How does a binder grip a surface where charged and greasy side chains sit side by side? Our target, a bacterial nucleotidyltransferase family protein, poses that problem: the site mixes arginines, lysines and acids with hydrophobic patches, spread over helices, strands and loops. We approach it with a nanobody, numbered sequentially along its chain. Every structure and outcome here comes from computation, with nothing measured at the bench.

The target: MRIHHELDLLRVVKEDRWMMNILAAVRDLHLPDSWVCAGFVRSKVWDVQHGFTERTPLGDVDVIYYDPDDIREEVEKSWEAQLRSTAPSVPWSVKNQARMHTVNGLAPYSSSTDGMSKFPETATALGLAMDEYGELRLAAPHGVSDALELTVRPSPHFRANSQLHPIYEARVAGKNWQAVWDQLQVLSVREN

The starting nanobody: QVKLEESGGGSVQTGGSLRLTCAASGRTDSLSYMGWFRQAPGKEREFVSGIDLDEGRTGYADSVKGRFTISRDNAKNTVDLQMNSLKPEDTAIYYCAAFRDLFGDDIFVMTGYWGQGTQVTVSS

Backbone model:
């Protein structure tokens, strides 16, 4: 396994031109508290840890931001259209985390990282952002260890809420990540 | 907007078989996933099996793998669960559920659609 800590993760992302182009495109929107997250980061880590030399295709590229002053969903779609006009082959998904608690039936989030902290798996709760100088920042509300160690487990939010347990189980069964990344250890909601 | 109706439950001896059917009606065009969940007395509701409505990929809980088979009839808007080699531990209320975006990373919809449930009882 090539990635041992956060600095290694940032290094392998910096070496990936496709990821850097995506991060730069999102940076140039100047969205408040914005990140490219979830499968974008998780899949790269898993590809590298499995020694893959080609990118596993993504079904979407998840962009999140936090703007409590304008939570209209049509604004999110407007940002998607703008990204699509400059990078049409990328399956953009843009979501304002200031709106997403209403979709998920939760109390309002306080930031993009707060919304990210409630994603279903610890390995999914990862985000990257690029600053104006091209330097990367990592958001990892539950750390990077599970992703780097190829462990799939529910996030603390999912683990603490029994109503979410069957949702986690259905997700990991349906995602079938081990068919692509055969070294993954997928834990049930009852395992620690 | 979406209504789910389960059928096929009942009582059976250990080793027997049952087939559950879930029929979806209403505004079903945006559903992406349907599946079966169960709740035994005194236990949490748990995932049993599900099927991706776009790609057809199936998933199973470890406890039912090899014994249960989920399938979809695209023409009838139904999802079936064939349950073979039933054990007393399979006794539960079985719920059909449907979701618009189960696989979204930032959407984990607790507001999915649920049926009223059908009882399965497996006697020794």
């Amino acid at each position: 396994m090539r990635i041992h800590h956060e600095l290694d993760l940032l290094r392998v992302v910096k070496e990936d031109r496709w990821m850097m182009n995506i991060l730069a495109a999102v940076r140039d929107l100047h969205l408040p508290d914005s990140w490219v997250c979830a499968g974008f980061v998780r899949s790269k880590v898993w590809d590298v840890q499995h020694g893959f030399t080609e990118r596993t295709p993504l079904g979407d590229v998840d962009v999140i931001y936090y703007d409590p002053d304008d939570i209209r969903e049509e604004v999110e779609k407007s940002w998607e259209a703008q990204l699509r006009s400059t990078a049409p082959s990328v399956p953009w998904s843009v979501k304002n985390q200031a709106r997403m608690h209403t979709v998920n039936g939760l109390a309002p989030y306080s930031s993009s990282t707060d919304g990210m902290s409630k994603f279903p798996e610890t390995a999914t709760a990862l985000g990257l952002a690029m600053d104006e100088y091209g330097e990367l920042r990592l958001a990892a509300p539950h750390g990077v260890s599970d992703a780097l160690e190829l462990t799939v487990r529910p996030s603390p939010h999912f683990r603490a809420n029994s109503q979410l347990h069957p949702i986690y189980e259905a997700r990991v069964a349906g995602k079938n990540w081990q068919a692509v990344w055969d070294q993954l250890q997928v834990l049930s909601v009852r395992e620690n | 907007q979406v209504k789910l109706e389960e059928s096929g439950g009942g009582s059976v001896q250990t080793g027997g078989s049952l087939r559950l059917t879930c029929a979806a009606s209403g505004r079903t065009d945006s559903l992406s996933y349907m599946g079966w969940f169960r709740q035994a007395p005194g236990k949490e509701r748990e995932f049993v099996s599900g099927i991706d409505l776009d790609e057809g990929r199936t998933g199973y809980a470890d406890s039912v793998k090899g014994r249960f088979t989920i399938s979809r009839d695209n023409a009838k808007n139904t999802v079936d669960l064939q349950m073979n080699s039933l054990k007393p531990e399979d006794t539960a209320i079985y719920y059909c559920a449907a979701f618009r975006d189960l696989f979204g990373d930032d959407i984990f919809v607790m507001t999915g659609y649920w049926g009223q449930g059908t009882q399965v009882t497996v006697s020794s």

At the outset, the nanobody's framework rests against the target helix bearing P166 and A170, while CDR3 reaches across the site. Each variant is built on the best design so far, which we call the baseline.

## R57W

We begin in CDR2, where R57 only grazes the target's G174 and N176, and substitute tryptophan. Predicted binding is far weaker. The indole does lie against the target's N176 and A179, so the contacts offer no clear explanation.

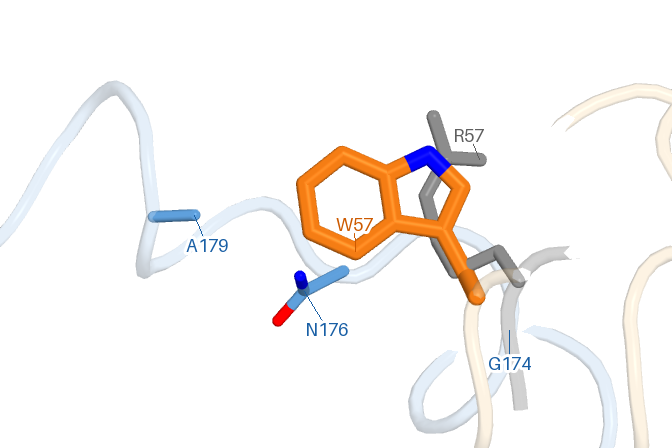
R57W near target G174, N176 and A179, with the old side chain gray, the new one orange and target residues blue. Throughout, dashed lines are the polar contacts of just the one model drawn; the text counts only contacts that most of the models share.

## L102E and D105E

Two CDR3 residues become glutamate. L102 leans on the target's A170 and R171, and D105 forms salt bridges with its R42 and R171. The variant ranks much lower, with no reliable placement of the binder. Charging a hydrophobic contact or lengthening the acid could each be responsible.

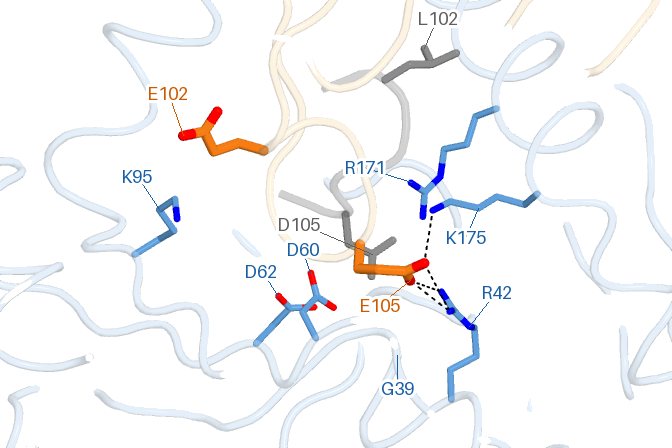
L102E and D105E with target R42, D62, R171 and K175.

## G104S and I107Q

In CDR3, G104 hydrogen-bonds through its backbone to the target's R171, and I107 rests on its M100 and V103. With serine and glutamine there, predicted affinity is higher, and this becomes the baseline. Both new residues keep the same partners, leaving the gain unexplained and the credit undivided.

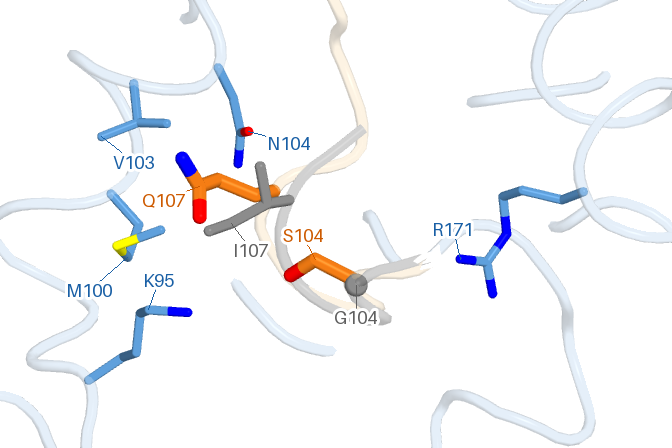
G104S and I107Q with target M100, V103 and R171.

## F103Y and S104D

The binder's F103 lies against the target's R171, G174 and K175, and S104 bonds to R171 through its backbone. We add a hydroxyl to the first and make the second an acid. This variant is predicted to bind far worse. Its pose is too uncertain to interpret, though this turn may tolerate extra polarity poorly.

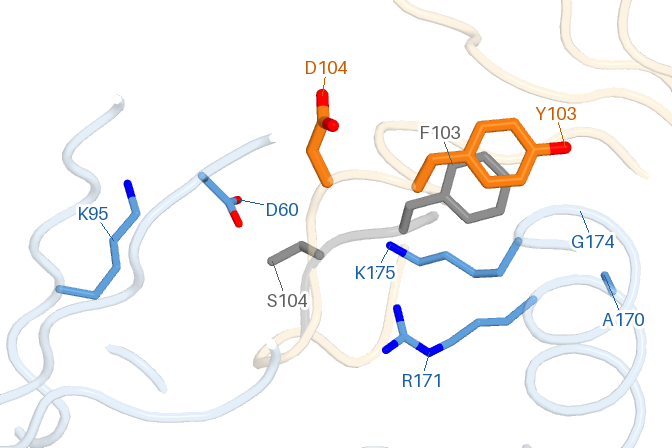
F103Y and S104D with target D60, R171, G174 and K175.

## G59P

Back in CDR2, G59 just brushes the target's A173. Proline here ranks higher and is carried forward. Its ring settles onto A173, probably adding a small hydrophobic contact while stiffening the backbone.

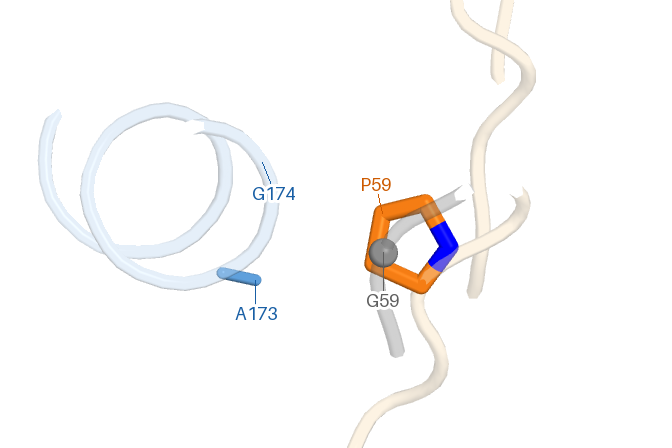
G59P beside target A173 and G174.

## R57N and D105W

In this baseline, R57 hydrogen-bonds to the target backbone at A173 and G174, while D105 pairs with the target's R42 and R171. Asparagine and tryptophan in their places leave predicted binding much weaker. N57 scarcely reaches the target, and W105 lies on its R171 and K175 as the binder's F103 loses hold of R171. Giving up both polar anchors is a plausible cause.

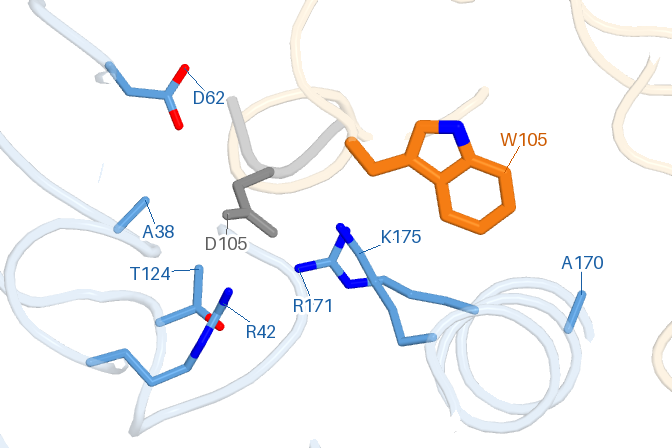
D105W with target R42, D62, R171 and K175.

## P59L and F103V

Now leucine replaces the proline on the target's A173, and valine replaces the phenylalanine on its R171, G174 and K175. Predicted affinity is far lower. No dependable pose emerges, so we can only suspect that valine covers too little surface, or that CDR2 misses its rigid ring.

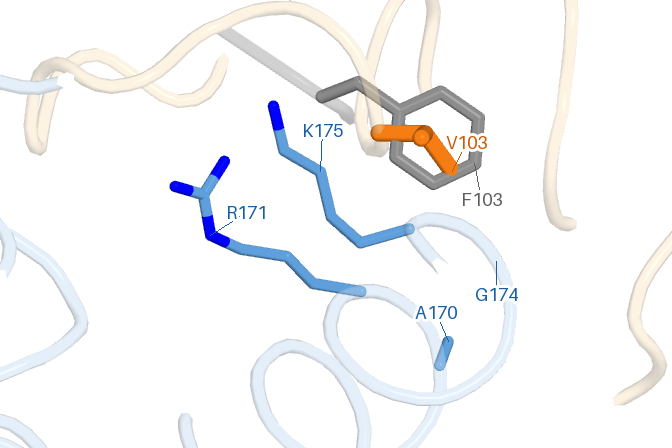
F103V with target R171, G174 and K175.

## L102F and F108L

Here CDR3 swaps a leucine and a phenylalanine. L102 sits on the target's A170 and R171, and F108 on its N104, K118 and F158. The ranking is essentially unchanged, and we keep the baseline. F102 additionally reaches the target's I167, while L108 meets its P120 and F158. Both positions may accept either hydrophobe, or a gain may cancel a loss.

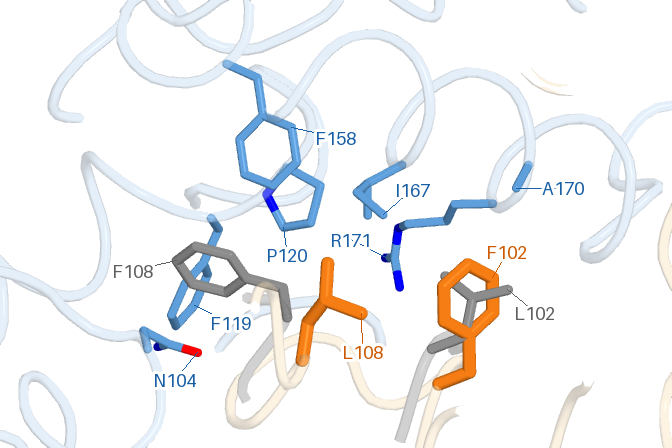
L102F and F108L with target P120, F158, I167, A170 and R171.

## S104T and D105L

These neighbours both engage the target's R171, S104 through its backbone and D105 through its charge. With threonine and leucine, the nanobody is predicted to bind worse. The pose shifts, and both new residues make only glancing contacts, near the target's D60. Leucine cannot form the salt bridges, which may let the loop slip.

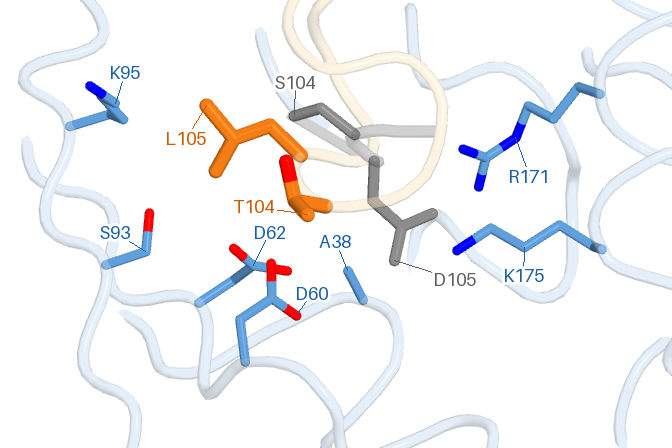
S104T and D105L with target D60, D62, K95 and R171.

## F103G and S104G

Next we strip the side chains from F103 and S104, which both hold the target's R171 by backbone hydrogen bonds. The variant ranks far lower. The glycines hardly meet the target, both bonds disappear, and even framework contacts change. Presumably the turn has lost both its packing surface and its shape.

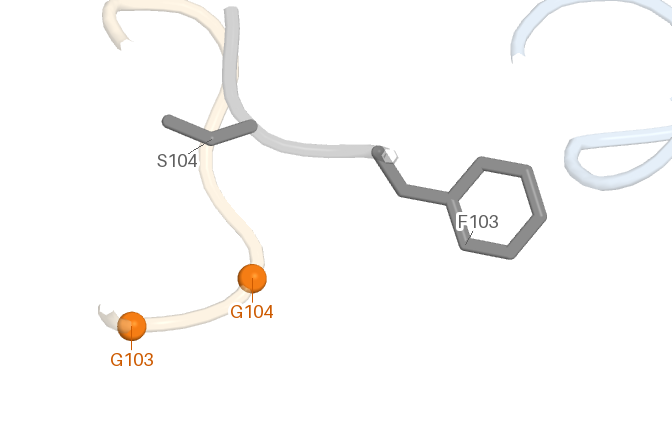
F103G and S104G, with the old binder laid onto the new pose and no target residue close enough to draw.

## D105F and D106W

Two CDR3 acids become aromatic: D105, which bridges the target's R42 and R171, and D106, which touches its F119. Predicted binding is weaker. F105 packs broadly, including on the target's A38, F119 and P120, and W106 reaches its K95 and M100. The added packing apparently fails to repay the lost salt bridges and the backbone bonds lost at binder positions 103 and 104.

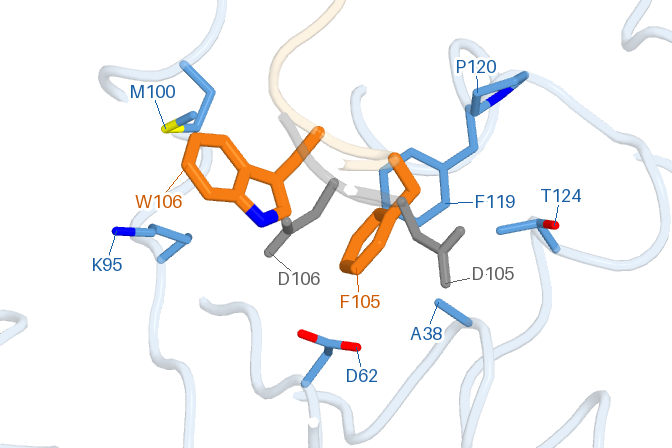
D105F and D106W with target A38, K95, M100, F119 and P120.

## F103W and D105L

We enlarge F103, the ring on the target's R171, G174 and K175, and replace the salt-bridging D105 with leucine. The result is much lower predicted affinity. W103 still lies on R171 and G174, but the binder's D106 leaves the target's F119 to pair with R42. That rearrangement suggests the arginine draws in whichever acid is available.

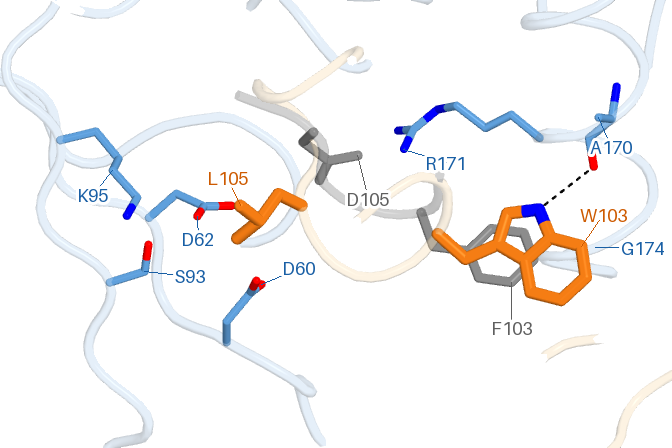
F103W and D105L with target D60, D62, R171 and G174.

## V109N

Further along CDR3, V109 rests against the target's N104 and L164. Asparagine ranks about level, so the baseline stays. It makes only faint contact with the target's V103 and N104, which suggests that the valine's packing contributes little.

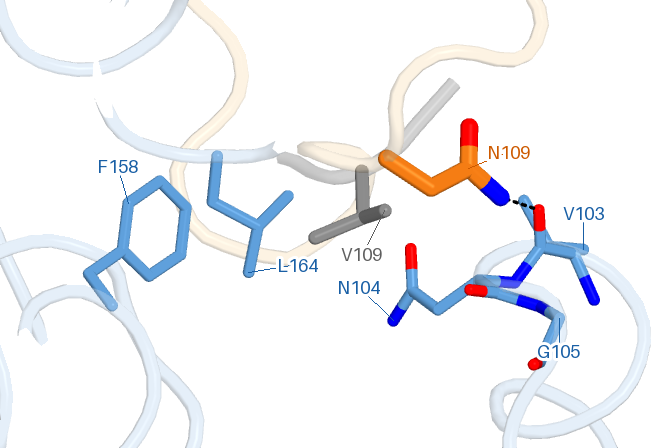
V109N with target V103, N104 and L164.

## R57I and P59V

In CDR2, R57 bonds to the target backbone and P59 covers the target's A173. With isoleucine and valine there, the design is predicted to bind much worse. V59 keeps the A173 contact, but I57 finds no lasting partner. The missing arginine hydrogen bonds are a likely cost, though losing proline may matter too.

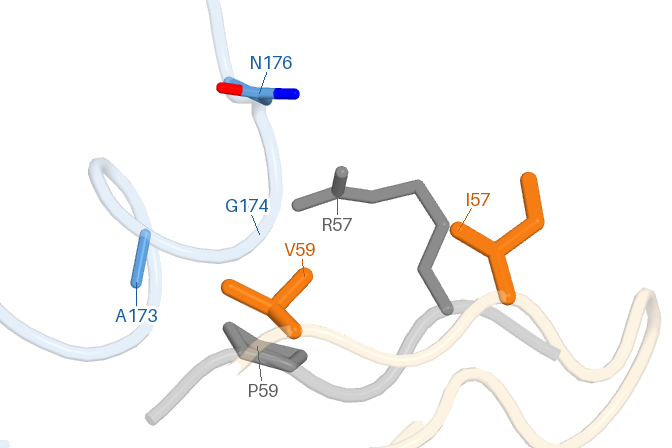
R57I and P59V with target A173, G174 and N176.

## D106I and M110P

In CDR3, D106 touches the target's F119, and M110 only skims its V103. Isoleucine and proline give stronger predicted binding, and we have a new baseline. I106 nestles among the target's D62, I64, K95, M100 and F119, while P110 rests on its I167. A hydrophobe probably suits this partly greasy pocket better than an acid beside D62, and proline may steady the loop, but we cannot separate their effects.

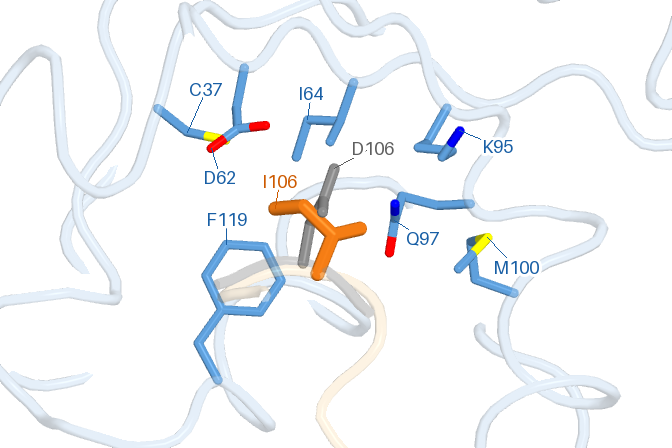
D106I with target D62, I64, K95, M100 and F119.

## F103H

Histidine replaces F103, the ring lying on the target's R171, G174 and K175. This single substitution ranks far lower. H103 makes backbone hydrogen bonds to R171 and K175, yet the side-chain packing is gone. A smaller, more polar ring seems a poor cover for this stretch of helix.

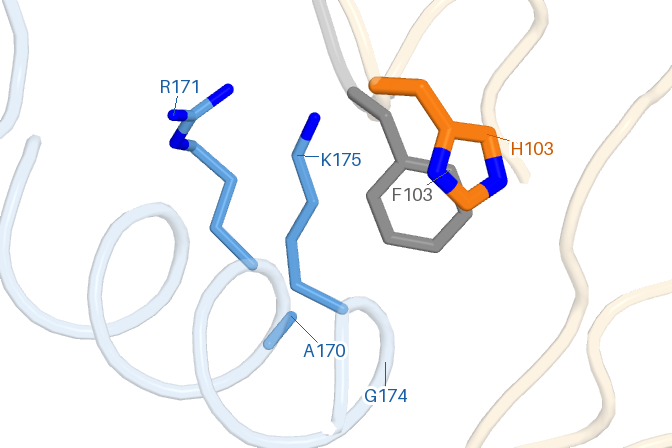
F103H with target R171, G174 and K175.

## What the target asks for

The best design carries G59P, G104S, D106I, I107Q and M110P. It ranks far above the start, with a confidently modelled interface.

Its sequence: QVKLEESGGGSVQTGGSLRLTCAASGRTDSLSYMGWFRQAPGKEREFVSGIDLDEGRTPYADSVKGRFTISRDNAKNTVDLQMNSLKPEDTAIYYCAAFRDLFSDIQFVPTGYWGQGTQVTVSS

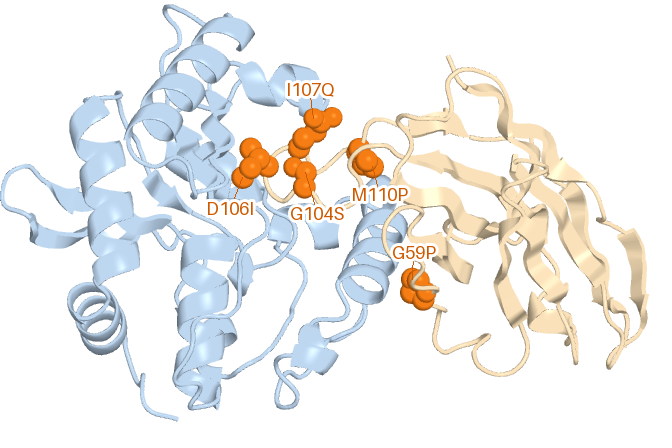
The final complex, with the target pale blue, the binder pale orange and side chains that differ from the start as orange spheres.

The predictions favor a binder that covers the target helix from P166 to K175. Framework F37 and F47 lie along it, joined by phenylalanine at binder position 103, proline at 59, and arginine at 57 bonding to the target backbone. Even the single substitutions F103H and R57W are predicted to be very costly.

They also favor aspartate at binder position 105, facing the target's R42 and R171. Every variant replacing it ranks lower, although each carries another substitution too. Next door, the favored design has a small serine at 104 and isoleucine at 106, in the pocket by the target's I64, M100 and F119, along with glutamine at 107 and proline at 110.

Binder positions 102 and 108 appear to allow some choice of hydrophobe, and 109 tolerates a polar residue. What the predictions discourage is trading the charged anchors for bulk, or making the ring at 103 smaller or more polar.